# Side-chain substitutions in a minibinder against a DUF2147 protein

The starting design was a helical minibinder of 71 residues, modelled against strands and loops of a DUF2147 domain-containing protein from Bacteroidota. All structures were computed, and every statement about binding comes from a predicted interface score, not a measurement.

Target sequence: MKNLKNVITVVFMTLFSITNYAQSQSEVAGDWVVGKQNTVIKIEQNDGIYCGTIISSDNPKAEIGKLMVKDLKVKKGKWKGKTYSPKRKEWYDAEFIPKENTLDVKIKVGFFSKTIEWVRK

Starting binder sequence: MSEMERFAGVFFEDLVEEMGSDAEKLKTDEQIRNYVIRWLRADKEVMPQLSPKQYREAVDAMSRRLREDLQ

Helix 1 of the binder supplied most of the interface, with Phe7 and Val10 against a largely nonpolar target surface that included Tyr92, Ile107, Val109 and Phe112. A binder loop carrying Asp43, Glu45 and Gln49 lay against the target strand from Phe112 to Thr115, while helix 4 reached the target's Phe112 and Arg88. Each variant was compared with the baseline, the best design up to that point.

1. Phe7Pro replaced a helix 1 ring that rested on target Val109, Phe112, Ser113 and Lys114. The variant was inferior by the score and could not be placed reliably on the target. Proline lacks both the broad ring and a backbone amide hydrogen, so it probably sacrificed packing and strained the helix.

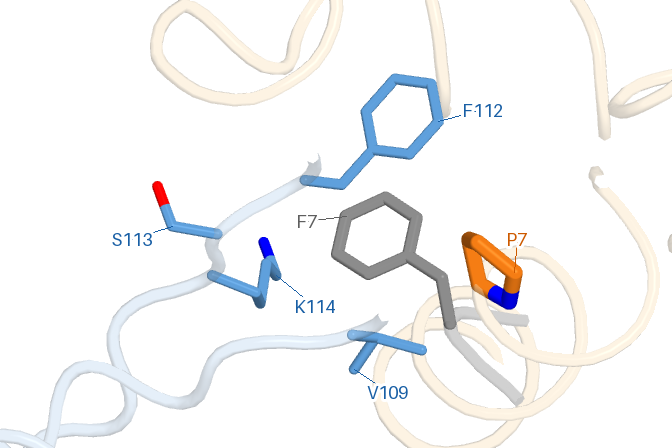
Phe7Pro, with the old side chain in gray, the new one in orange and target Val109, Phe112, Ser113 and Lys114 in blue. These views use one predicted model apiece and draw its polar contacts as dashes; some don't hold up in repeat predictions, and the text doesn't count them.

2. Arg65Lys altered a helix 4 residue that lay against target Arg88 despite their like charges. Predicted binding was essentially unchanged, and the baseline was kept. Lysine lost the packing contact but remained close to Arg88, so any repulsion presumably persisted.

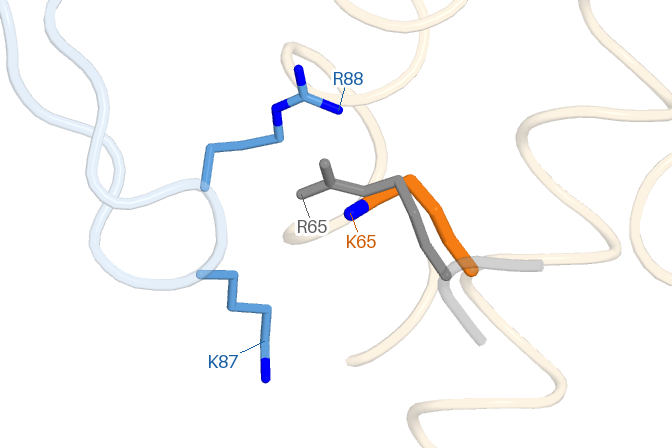
Arg65Lys beside target Lys87 and Arg88.

3. In the binder loop, Gln49Tyr replaced a residue that touched target Phe112 and hydrogen-bonded to the backbone of Ser113. This variant was predicted to bind more weakly. Its position on the target was uncertain, but a bulky, rigid ring may have been unable to reproduce the hydrogen bond of the flexible amide.

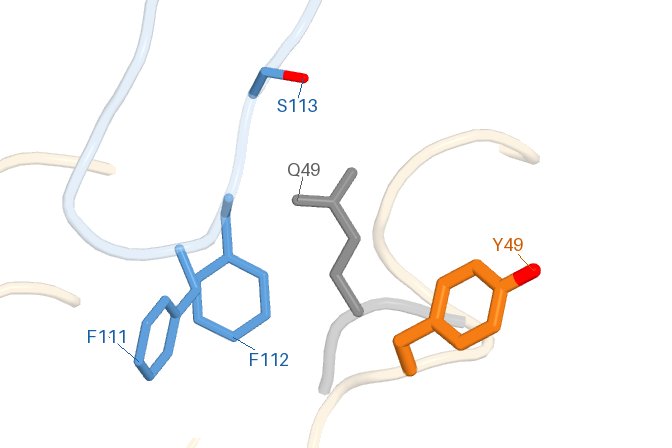
Gln49Tyr with target Phe111, Phe112 and Ser113.

4. Val10Gly removed the helix 1 side chain that met target Tyr92, Ile107 and Lys114. The result was inferior by the score, with no dependable model of the complex. Glycine would be expected to leave this surface uncovered and make the helix less stable.

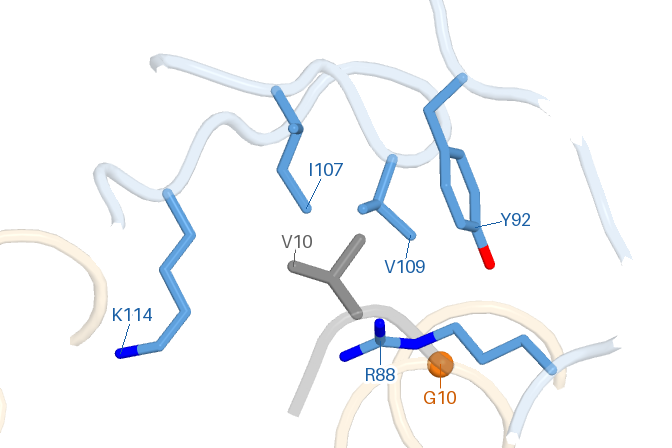
Val10Gly among target Arg88, Tyr92, Ile107, Val109 and Lys114.

5. Gln54Leu put a hydrocarbon side chain where helix 4 touched target Phe112. The score hardly moved, and the substitution was not retained. Leucine kept the contact, but binder Leu50 lost its own with the same ring, possibly cancelling any benefit.

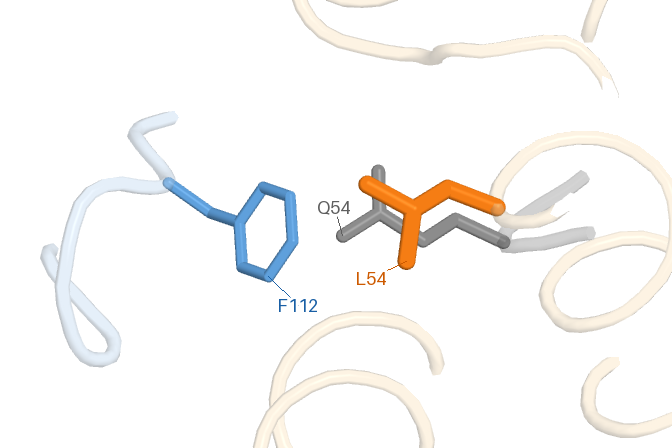
Gln54Leu next to target Phe112.

6. Phe7Leu exchanged the ring lying on target Val109 and Phe112 to Lys114 for a smaller, branched group. Weaker binding was predicted, and the binder's placement was unresolved. Because leucine is nonpolar and suits helices, the loss suggested that the size or flat shape of phenylalanine mattered.

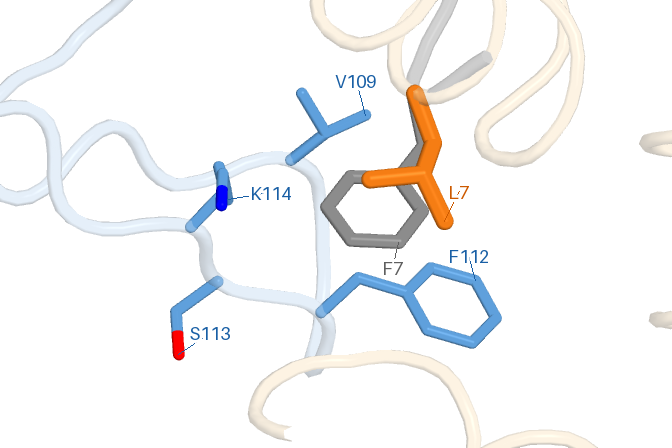
Phe7Leu, overlaid on the baseline pose, with target Val109, Phe112, Ser113 and Lys114.

7. Glu45Asp shortened a loop residue that lay against target Lys114 and Thr115 and hydrogen-bonded to both the backbone and side chain of that threonine. By the score it was inferior to the baseline. No trustworthy pose emerged, but since the charge was preserved, the shorter reach was a likely cause.

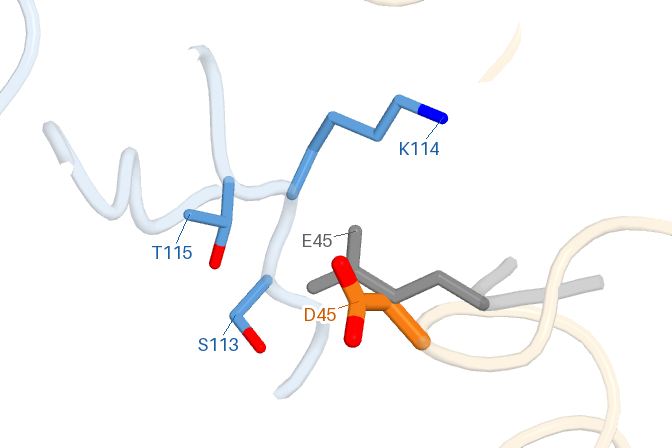
Glu45Asp alongside target Ser113, Lys114 and Thr115.

8. Glu45Leu made the same loop residue, the hydrogen-bonding partner of target Thr115, nonpolar. The variant was predicted to bind far more weakly and had no well-defined position on the target. A leucine side chain cannot form hydrogen bonds, which may explain why it cost more than aspartate.

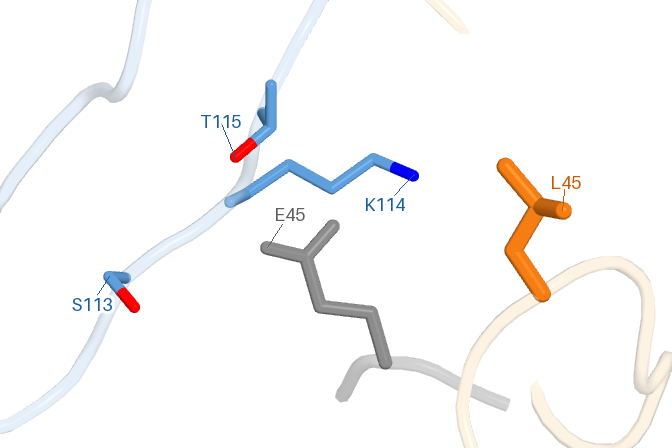
Glu45Leu, superimposed on the baseline pose, with target Ser113, Lys114 and Thr115.

9. Phe7Tyr added a hydroxyl to the ring seated against target Val109, Phe112, Ser113 and Lys114. It proved inferior by the score, and the complex could not be modelled with confidence. The site may have offered the hydroxyl neither room nor a hydrogen-bonding partner.

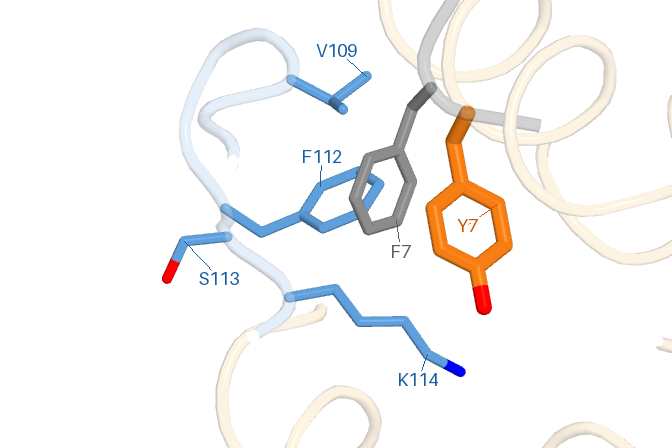
Phe7Tyr with target Val109, Phe112, Ser113 and Lys114.

10. Val10Ile added a carbon to the side chain touching target Tyr92, Ile107 and Lys114. Predicted binding stayed level with the baseline, so valine remained. Isoleucine met the same residues and apparently served as an equivalent branched, nonpolar cover.

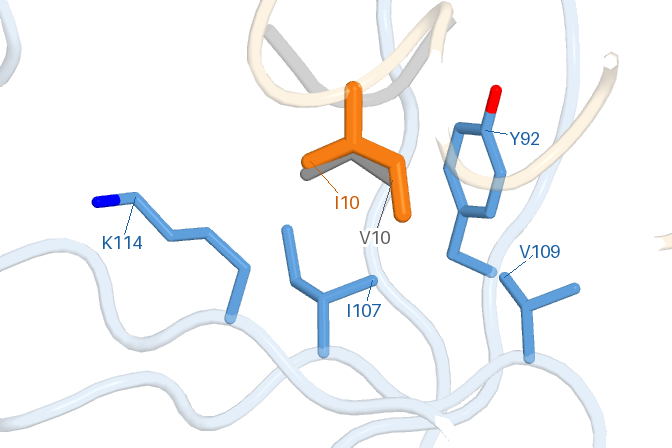
Val10Ile facing target Tyr92, Ile107, Val109 and Lys114.

11. Arg6Met changed a helix 1 residue that lay against target Glu90 and Tyr92, formed a salt bridge with Glu90 and hydrogen-bonded to the backbone of Trp91. The variant was predicted to bind more weakly, and its pose was uncertain. Methionine offers a long chain without the charged tip, so the polar interactions were probably what it failed to replace.

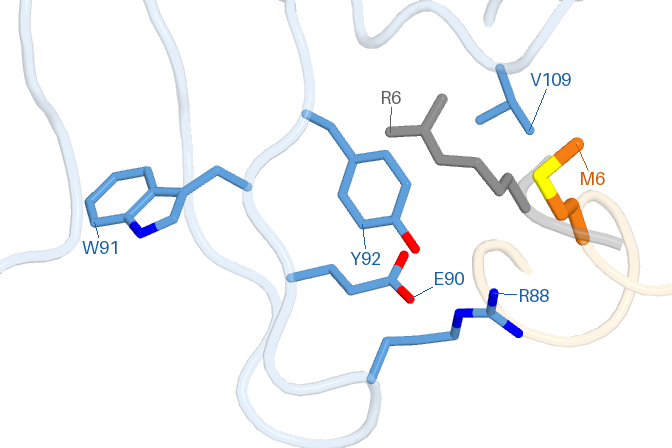
Arg6Met near target Arg88, Glu90, Trp91, Tyr92 and Val109.

12. Val10Met introduced a longer, flexible chain at the contact with target Tyr92, Ile107 and Lys114. It scored about the same and was not carried forward. Methionine kept Tyr92 and Ile107 and reached Val109 in place of Lys114, while binder Phe7 also lost contact with Lys114. The site appeared to accept several nonpolar shapes.

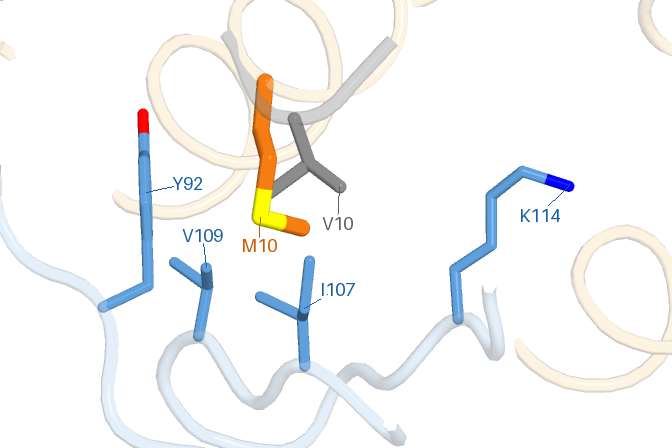
Val10Met with target Tyr92, Ile107, Val109 and Lys114.

13. Glu13Asp shortened a helix 1 acid that hydrogen-bonded to target Ser85 and touched both Ser85 and Lys87. This variant was superior by the score and became the baseline. Aspartate retained only the Lys87 contact in this model, so the contacts did not explain the gain.

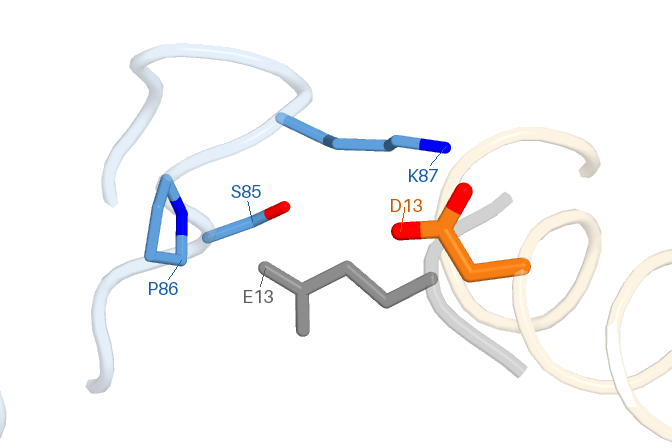
Glu13Asp beside target Ser85, Pro86 and Lys87.

14. Arg65Ile removed the helix 4 positive charge that sat near target Arg88. The variant was predicted to bind far more tightly and was adopted as the baseline, with Asp13 retained. Isoleucine rested against Arg88. Relief of charge repulsion was the likely reason, consistent with the lack of change when lysine preserved the charge.

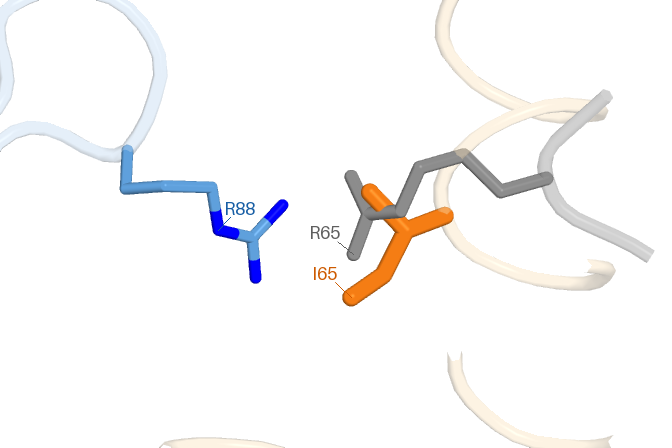
Arg65Ile next to target Arg88.

15. Glu3Asp shortened a residue near the start of helix 1 that, in the current baseline, touched target Val109, Gly110 and Phe112. The score showed no real difference, and glutamate was kept. Aspartate reached only Val109, suggesting that the other contacts contributed little.

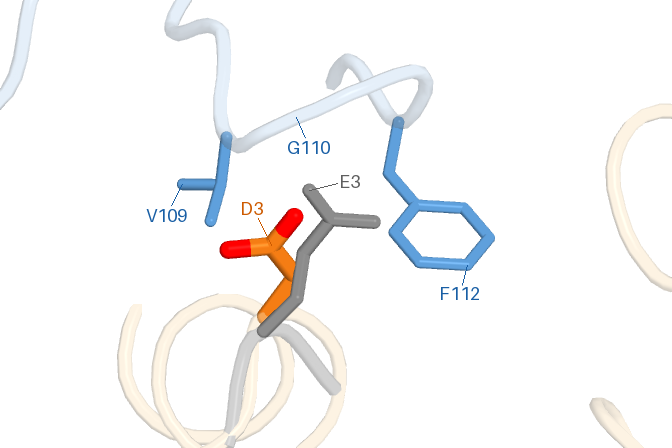
Glu3Asp with target Val109, Gly110 and Phe112.

16. Glu3Ile replaced the same acid, beside target Val109, Gly110 and Phe112, with a nonpolar residue. Predicted binding was again comparable, and the baseline stood. Isoleucine touched Val109 and Phe112, and binder Glu18 gained a salt bridge with target Lys36. Position 3 seemed to depend little on charge or shape.

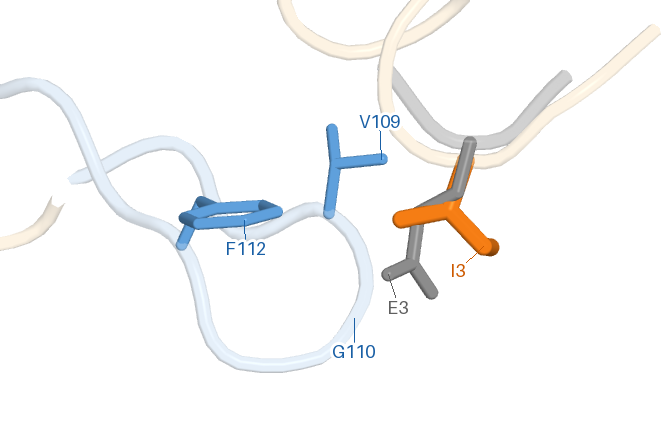
Glu3Ile near target Val109, Gly110 and Phe112.

17. Glu45Tyr placed an aromatic ring where the loop glutamate met target Lys114 and hydrogen-bonded to Thr115. The variant was far inferior by the score and yielded no reliable pose. Together with the aspartate and leucine results, this implied a need for both the carboxylate and the reach of glutamate.

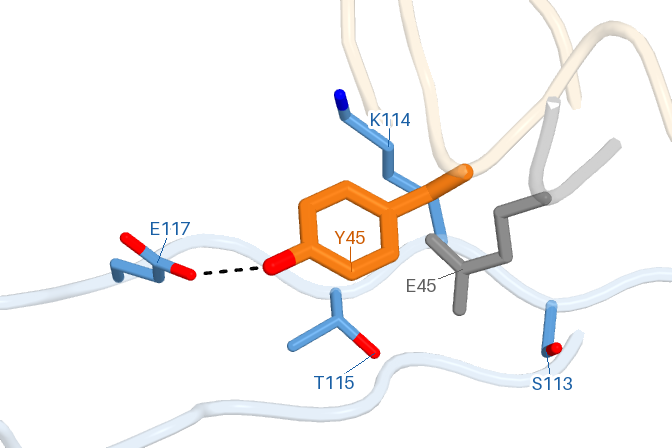
Glu45Tyr alongside target Ser113, Lys114, Thr115 and Glu117.

18. Phe12Val reduced a large helix 1 side chain that lay on target Lys87 and Arg88. Much tighter binding was predicted, making this the new baseline. Valine only grazed Arg88, but that arginine gained a hydrogen bond with the backbone of binder Gly9, as well as packing and a salt bridge with binder Asp13. In exchange, the binder lost the backbone hydrogen bond linking Arg6 to target Tyr92, and its Val10 and Asp13 lost contact with target Lys114 and Lys87, respectively. The ring had probably kept Arg88 from better polar partners.

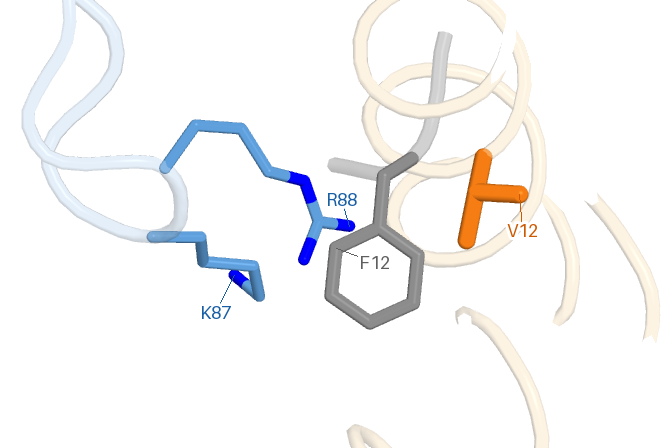
Phe12Val beside target Lys87 and Arg88.

19. Asp69Asn neutralized a helix 4 residue that formed a salt bridge with target Arg88. The variant was predicted to bind far more weakly, so aspartate was retained. Asparagine merely brushed target Lys87, and Arg88 also lost its interactions with binder Gly9 and Asp13. New contacts from binder Glu3 to target Val109, Gly110 and Phe112 did not compensate. Since asparagine is similar in size, the charge of Asp69 had probably held Arg88 in place for the whole network.

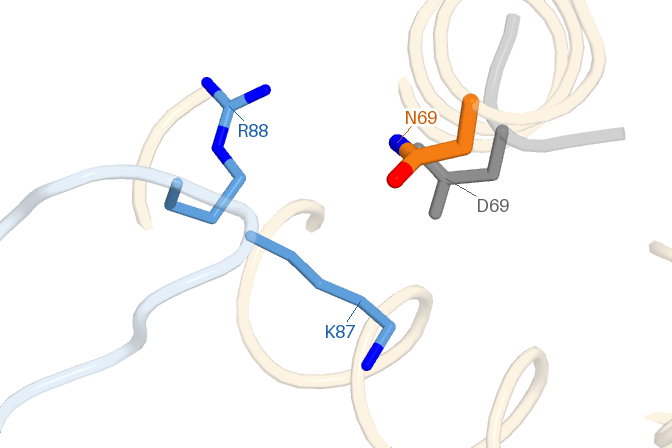
Asp69Asn with target Lys87 and Arg88.

The best design was variant 18, which combined Glu13Asp, Arg65Ile and Phe12Val. It was far superior to the starting design by the score, and its interface was predicted with confidence.

Final binder sequence: MSEMERFAGVFVDDLVEEMGSDAEKLKTDEQIRNYVIRWLRADKEVMPQLSPKQYREAVDAMSRILREDLQ

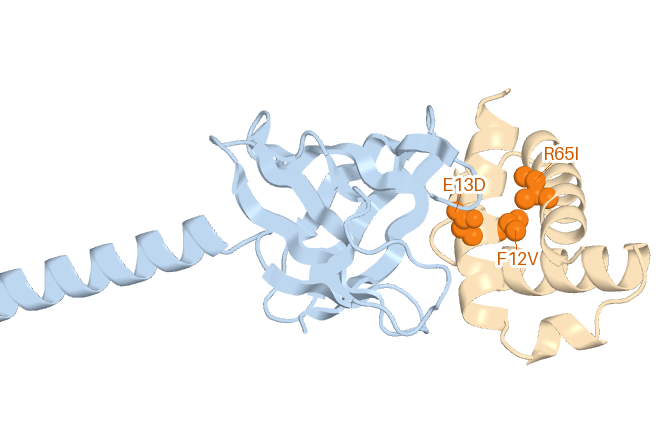
The final complex, with the target in pale blue, the binder in pale orange and the substituted side chains Val12, Asp13 and Ile65 as orange spheres.

The predictions favored a binder that gave target Arg88 room and acidic partners. In the final model, binder Asp13 and Asp69 formed salt bridges with it, and the Gly9 backbone supplied a hydrogen bond. Valine was preferred to a bulky ring at binder position 12, and isoleucine to a positive residue at 65. Neither was a substantial contact in the final complex, so their value probably lay in removing an obstacle.

Elsewhere on the binder, the predictions favored phenylalanine at position 7 against target Val109 and Phe112, and valine, isoleucine or methionine at 10 against target Tyr92 and Ile107. They also favored polar side chains of suitable reach: Arg6 for the target's Glu90 and Trp91 backbone, Glu45 for its Thr115, and Gln49 for its Ser113 backbone. Binder Asp14 and Asp43 paired with target Lys114, and binder Glu18 with target Lys36, although these acids were never varied. Binder positions 3 and 54 tolerated the substitutions tried. By these predictions, the changes to avoid were altering the ring at 7, removing the side chain at 10, neutralizing 6 or 69, placing tyrosine at 49, and shortening or replacing the acid at 45.